The starting design is a 64-residue helical minibinder that rests its first and third helices against the target, a PadR family transcriptional regulator. The structures and binding outcomes here all come from computation, with nothing measured in the lab.

Target sequence: MVPGQSQALANLRRGVVEHCILASLRSGERYGFDIARDLEGTLLASAGTLYPLLSRLRKTGLVASSWQESTEGPPRRYYRLTDDGEAALQAFESAWVPFRDAVDAALSDHPTPIDHSTVDHQEEPS

Starting binder sequence: QGFNPIVFAVMYAIDRLPPDAEEAHRQIRDLRRELDEKYGDNPEAQRPYEEALRMLDAVADDLD

In silico complex, binder last:
Amino acid sequence: MVPGQSQALANLRRGVVEHCILASLRSGERYGFDIARDLEGTLLASAGTLYPLLSRLRKTGLVASSWQESTEGPPRRYYRLTDDGEAALQAFESAWVPFRDAVDAALSDHPTPIDHSTVDHQEEPS
Amino acid sequence: QGFNPIVFAVMYAIDRLPPDAEEAHRQIRDLRRELDEKYGDNPEAQRPYEEALRMLDAVADDLD
């Protein structure tokens, strides 16, 4: 990876990952492992970043945790979206779509120049 | 992809910490001790070991 690309990706993630955690909880409560598995890859850099984010979301009242009894062993801790968390997610969604569209439009209006070396023909007609 | 085996084991343990905060803190201390004994001096395991410690720190801070 070129230096600077890793930082750019980290900066992009910083503004959105908490709301992606909230979105993952929209369909029902989940264990921390399940949240980490769903967001692994580009959205979640590591499991070490998930648990601090869950703690912050719980402390700010956007997520709650409880224990669910299990026939397979000790109770398991799960997370769920609160009413405040749903409201925050909806506010994020309302802001995100026009923000995303504006960024995409700007990038489309000023594309990276195509290399026009003397041969023309890139084989790919557009 | 999948998680590092050290990280996976800690995630499994975190999901099963008891509701009682005193007991959960005790289990976290035991996990830290075990991780240190197995991986504290292993240079190839330092990244996943440090990640596991951050996970345990965050969960411990989140207990009552």
């Amino acid at each position: 990876m070129v230096p600077g690309q890793s930082q750019a990706l980290a900066n992009l993630r910083r503004g959105v990952v908490e709301h992606c955690i909230l979105a993952s909880l929209r369909s029902g409560e989940r264990y921390g492992f399940d949240i980490a598995r769903d967001l692994e890859g580009t959205l979640l850099a590591s499991a070490g970043t998930l648990y601090p984010l869950l703690s912050r979301l719980r402390k700010t009242g956007l997520v709650a945790s409880s224990w669910q009894e299990s026939t397979e062993g000790p109770p398991r801790r799960y997370y769920r979206l609160t009413d405040d968390g749903e409201a925050a997610l909806q506010a994020f969604e309302s802001a995100w779509v026009p923000f995303r569209d504006a960024v995409d439009a700007a990038l489309s209006d000023h594309p990276t120049p195509i290399d026009h070396s003397t041969v023309d023909h890139q084989e790919e007609p557009s | 992809q999948g998680f590092n085996p050290i990280v996976f084991a800690v995630m499994y343990a975190i999901d099963r910490l008891p509701p009682d905060a005193e007991e959960a803190h005790r289990q976290i201390r035991d996990l830290r001790r075990e991780l240190d004994e197995k991986y504290g001096d292993n240079p190839e395991a330092q990244r996943p070991y440090e990640e596991a410690l951050r996970m345990l720190d965050a969960v411990a801070d989140d207990l009552d």

On the binder's first helix, Phe8, Met11 and Ile14 cover a patch formed by the target's Phe33, Ala47 and Tyr51, while Asp15 meets a target strand at Arg76 and Arg77. From the third helix, Met55, Ala58 and Val59 also surround target Tyr51, and Asp62 pairs with target Arg58 and Arg77. Every substitution below is in the binder, and each variant is compared with the best design so far.

## Variant 1: Positions 15 and 16

What does Asp15Ser/Arg16Trp do?

Prediction: The pair diminishes binding. Asp15 has a salt bridge to target Arg76 and a backbone hydrogen bond to Arg77, whereas serine only grazes them. Trp16 removes a positive charge beside target Arg76 and lies against Gly73, Pro74 and Arg76. Losing the aspartate may outweigh that packing, but the effects cannot be separated.

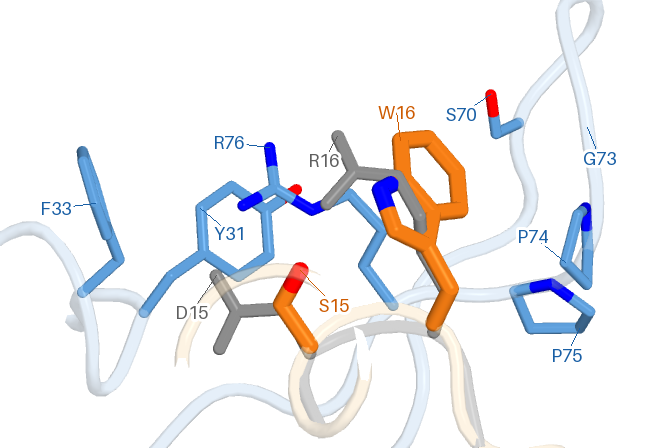
Asp15Ser/Arg16Trp near target Phe33, Pro74 and Arg76, with old side chains gray, new ones orange and target residues blue. Here and below, any dashes link polar atoms that lie close in one sampled model; the text goes by what most predictions agree on, which may be fewer bonds.

## Variant 2: Positions 17 and 62

How does Leu17Asp/Asp62Glu fare?

Prediction: Binding is sharply diminished, and the model finds no reliable placement for the binder. Beforehand, the backbone of loop residue Leu17 hydrogen-bonds to target Trp67, and Asp62 bridges target Arg58 and Arg77. Either a charge in the loop or a longer acid could upset this arrangement.

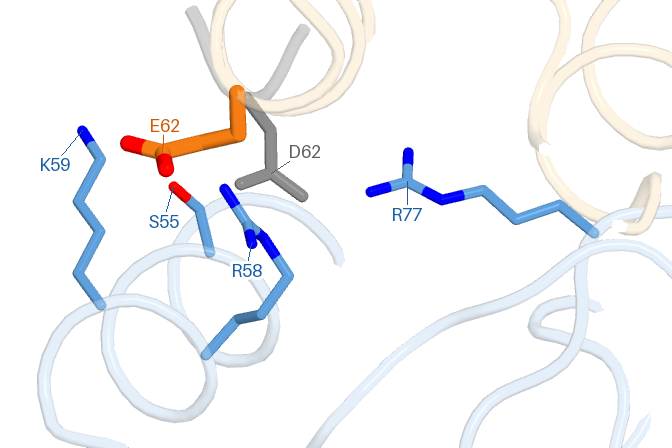
Asp62Glu overlaid on the earlier pose, with target Ser55, Arg58, Lys59 and Arg77.

## Variant 3: Position 61

Does Asp61Asn matter?

Prediction: Binding is essentially unchanged, and Asp61 stays. Both side chains merely brush target Lys59 from the third helix, so the charge appears to contribute little.

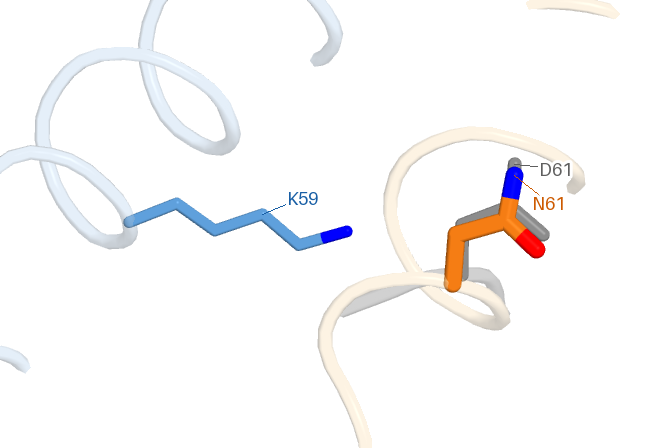
Asp61Asn beside target Lys59.

## Variant 4: Position 3

What follows from Phe3Ile?

Prediction: Binding stays about level, so Phe3 remains. From the N-terminal loop, the ring contacts target Ala36, Arg37, Glu40 and Ala47, while isoleucine keeps only Ala47. The broader coverage brings no evident advantage here.

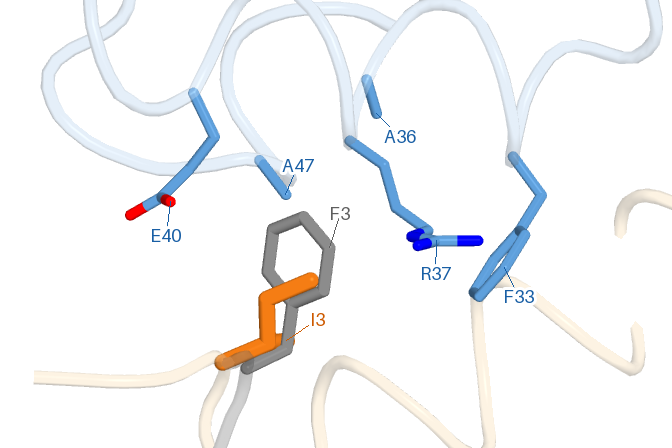
Phe3Ile among target Ala36, Arg37, Glu40 and Ala47.

## Variant 5: Position 51

What is the effect of Glu51His?

Prediction: This substitution diminishes binding. Glu51, on the third helix, hydrogen-bonds to the backbone of target Ala47 and Gly48, but histidine hardly reaches even neighboring Ser46. A carboxylate suits the exposed backbone NH groups at the start of a helix, and a new hydrogen bond from Asp62 to target Ser55 apparently cannot replace it.

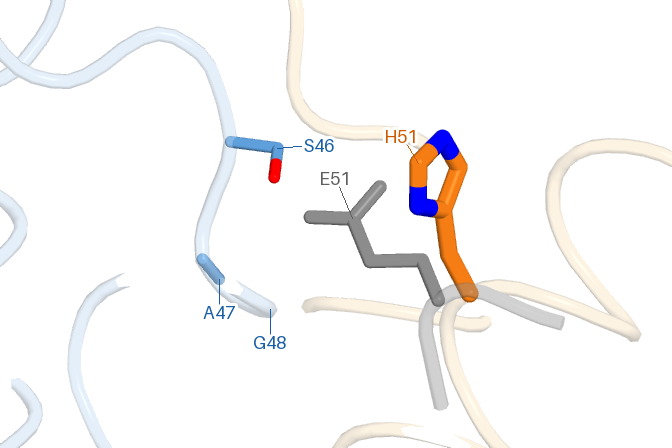
Glu51His near target Ser46, Ala47 and Gly48.

## Variant 6: Positions 1 and 15

Where does Gln1Asn/Asp15Gly lead?

Prediction: Binding is greatly diminished, with no dependable pose. Gln1 only skims target Glu40, making position 15 the likelier cause. Glycine removes the acid that pairs with target Arg76 and may also loosen the first helix.

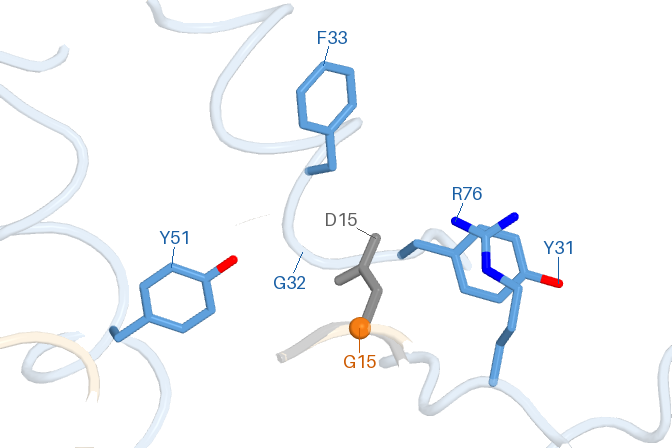
Asp15Gly superimposed on the earlier pose, with target Gly32, Phe33, Tyr51 and Arg76.

## Variant 7: Positions 1 and 8

How does binding respond to Gln1Tyr/Phe8Trp?

Prediction: It hardly shifts, and neither substitution is kept. Tyr1 is as peripheral to target Glu40 as glutamine is, and Trp8 rests on target Phe33 just as phenylalanine does. The larger rings find no new partners.

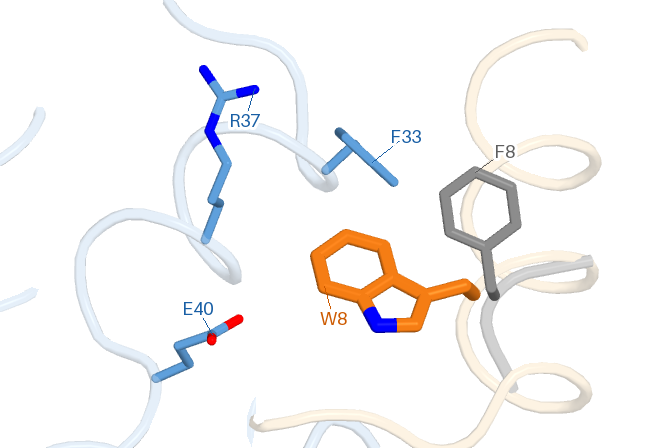
Phe8Trp with target Phe33, Arg37 and Glu40.

## Variant 8: Positions 8 and 17

What comes of Phe8Leu/Leu17Phe?

Prediction: The pair boosts binding and becomes the best design so far. Leu8 still lies against target Phe33, and Phe17 preserves the backbone hydrogen bond to target Trp67. These unchanged contacts do not explain the gain, and neither substitution can be credited alone.

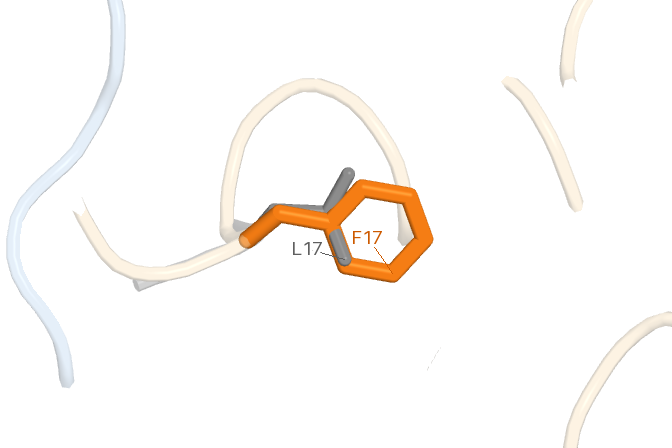
Leu17Phe, with no target residue near enough to be drawn.

## Variant 9: Position 3

What happens with Phe3Gln?

Prediction: Glutamine diminishes binding. Phe3 now sits against target Ala36, Glu40 and Ala47, whereas Gln3 makes only glancing contact with the last two. Although Glu51 gains a hydrogen bond to target Ser46, a polar side chain seems a poor cover for this alanine-lined surface.

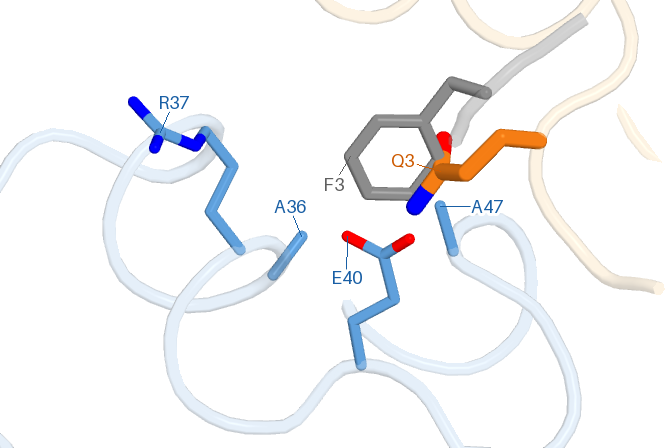
Phe3Gln near target Ala36, Arg37, Glu40 and Ala47.

## Variant 10: Positions 15 and 19

What does Asp15Val/Pro19Gln bring?

Prediction: Binding is severely diminished, and the binder cannot be placed with confidence. In the best design so far, Asp15 shares a backbone hydrogen bond with target Arg77 and Pro19 leans on target Trp67. Valine is uncharged and ill-suited to helices, and glutamine makes the loop less rigid, so either could be responsible.

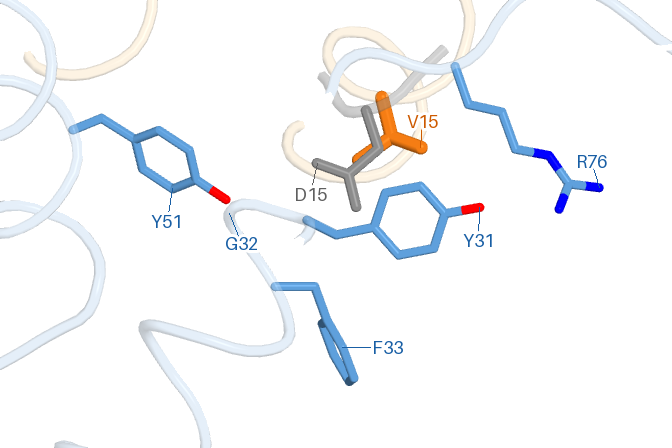
Asp15Val placed on the earlier pose, with target Gly32, Phe33, Tyr51 and Arg76.

## Variant 11: Position 3

How does Phe3Ile behave alongside Leu8 and Phe17?

Prediction: It boosts binding strongly and is carried forward. Ile3 gives up target Ala36 but keeps Glu40 and Ala47. Elsewhere, Met11 gains packing on target Tyr51, and Asp15 settles against target Phe33 and hydrogen-bonds to its backbone, while Glu51 and Met55 lose contacts with target Ala47.

The smaller side chain may let the first helix seat differently. The same substitution was neutral in the starting design, so its value seems to depend on the surrounding sequence.

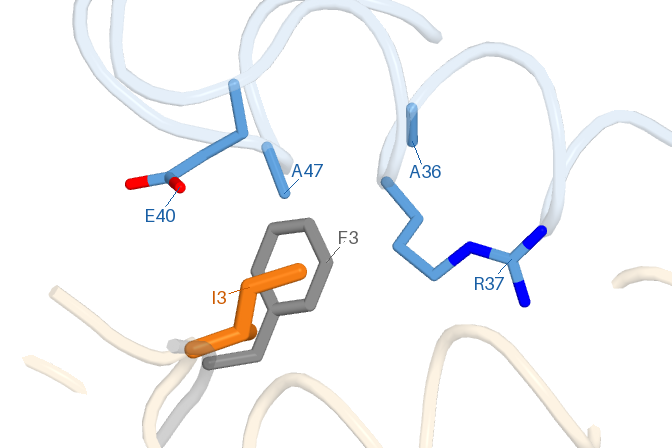
Phe3Ile beside target Ala36, Arg37, Glu40 and Ala47.

## Variant 12: Positions 7 and 12

What results from Val7Ile/Tyr12Glu?

Prediction: Together these first-helix substitutions diminish binding. Position 7 remains at the fringe of target Ala47, while Glu12 makes more contact with target Phe33 than tyrosine does. Placing a charge against that nonpolar ring may be costly, though Ile7 could share the blame.

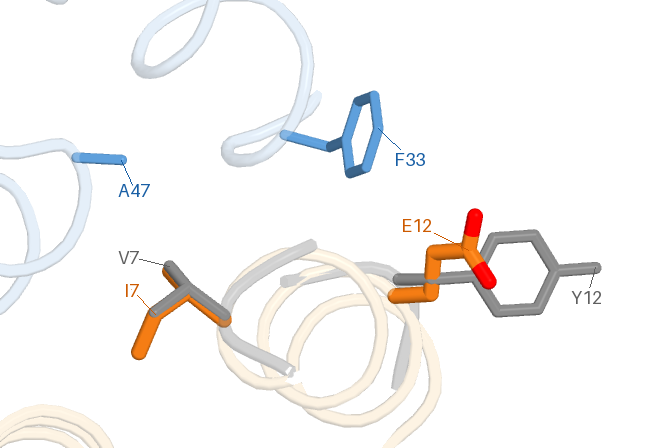
Val7Ile/Tyr12Glu with target Phe33 and Ala47.

## Variant 13: Positions 3 and 16

How does Ile3Leu/Arg16His compare?

Prediction: Binding is diminished by a wide margin. Leu3 keeps target Glu40 but loses Ala47, and His16 contacts target Pro74 and Arg76 as arginine does, without the like-charge pairing. Asp15 loses its hold on target Phe33 and Asp61 a backbone hydrogen bond to target Lys59, although Met11, Glu51 and Met55 gain contacts. This partly reverses the shift seen with Ile3, hinting that shape matters at position 3, but His16 may contribute too.

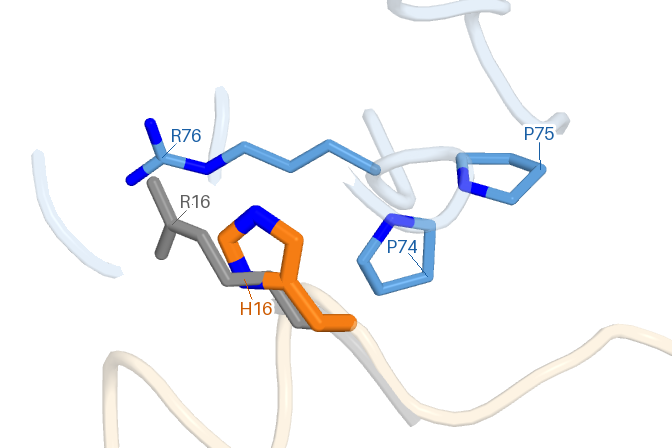
Arg16His next to target Pro74, Pro75 and Arg76.

## Variant 14: Positions 16 and 58

What is the outcome of Arg16Tyr/Ala58Asp?

Prediction: Binding gets a boost, and both substitutions join the best design so far. Tyr16 spreads across target Pro74, Pro75 and Arg76, adding a proline contact and removing the positive charge beside the arginine. On the third helix, Asp58 keeps alanine's contact with target Pro52 but loses Tyr51.

Met11 gains target Ala36, Tyr12 gains target Phe33, and Asp15 hydrogen-bonds to the backbone of target Gly32, while Glu51, Asp61 and Asp62 each shed a contact. This variant alone cannot apportion the credit.

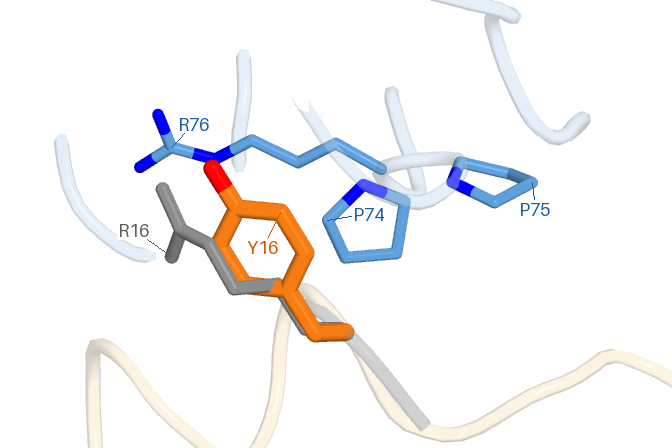
Arg16Tyr alongside target Pro74, Pro75 and Arg76.

## Variant 15: Position 19

What does Pro19Trp do?

Prediction: Tryptophan diminishes binding steeply. It keeps proline's contact with target Trp67 and adds Ser65, but the Phe17 backbone hydrogen bond moves from target Trp67 to Arg77. Asp62 also loses its salt bridge to target Arg77, and Asp15 its packing on target Phe33. Compact, rigid proline probably holds the loop in a way the bulky ring cannot.

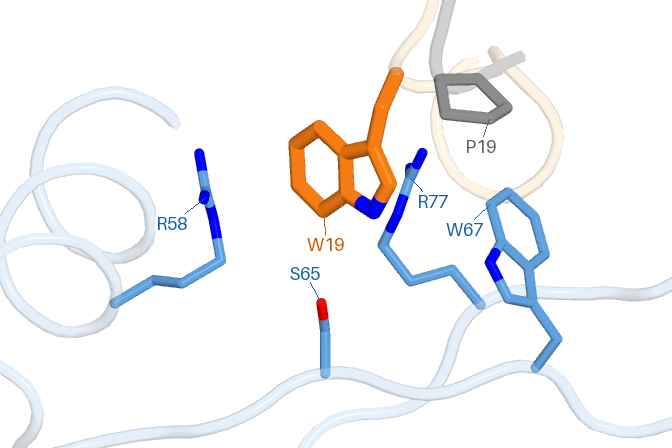
Pro19Trp with the old binder overlaid on the new pose, near target Arg58, Ser65, Trp67 and Arg77.

## Variant 16: Position 16

What is the effect of Tyr16Arg?

Prediction: Restoring arginine greatly diminishes binding. It loses tyrosine's contact with target Pro75 and again puts a positive charge beside target Arg76. Met11 also lets go of target Ala36, and Tyr12 of target Phe33. Because Asp58 stays in place, this isolates the value of Tyr16, which plausibly combines ring-on-proline packing with relief from repulsion.

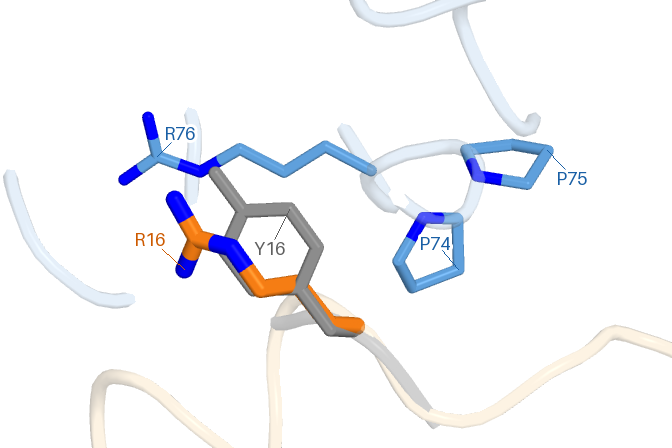
Tyr16Arg near target Pro74, Pro75 and Arg76.

## What the target wants

The best design overall is variant 14, carrying Phe3Ile/Phe8Leu/Arg16Tyr/Leu17Phe/Ala58Asp. Its interface is modelled confidently, and it is predicted to bind far better than the starting design.

Final binder sequence: QGINPIVLAVMYAIDYFPPDAEEAHRQIRDLRRELDEKYGDNPEAQRPYEEALRMLDDVADDLD

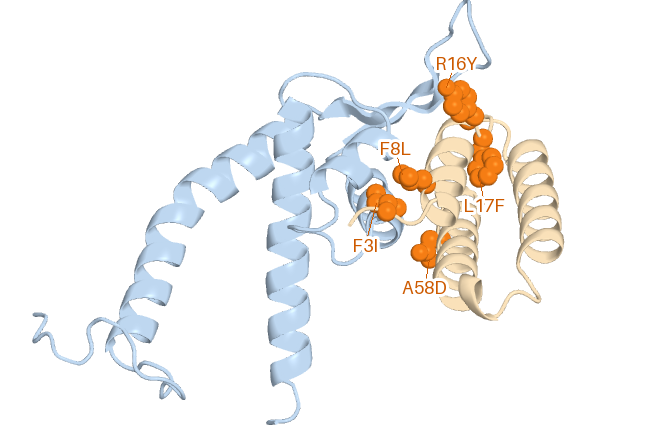
The final complex, with the target pale blue, the binder pale orange and side chains that differ from the start as orange spheres.

The predictions favor a nonpolar core with acids around it. Binder Leu8, Met11 and Tyr12 cover target Phe33, while Ile14, Met55 and Val59 cover target Tyr51. Asp15 engages target Arg76 and the backbone of Gly32, Phe33 and Arg77, and every variant replacing it fares worse, though always with a second substitution. Binder Glu51 hydrogen-bonds to target Ser46 and Gly48, and Asp62 pairs with target Arg58 and Arg77.

At the edges, the predictions favor isoleucine at binder position 3 once Leu8 and Phe17 are present, tyrosine at 16 against the target's prolines, and proline at 19 against target Trp67. Leu8 and Phe17 are supported only as a pair, and Asp58 has no demonstrated benefit of its own. They argue against glutamine at 3, histidine at 51, a bulky ring at 19 and a positive charge at 16, next to target Arg76.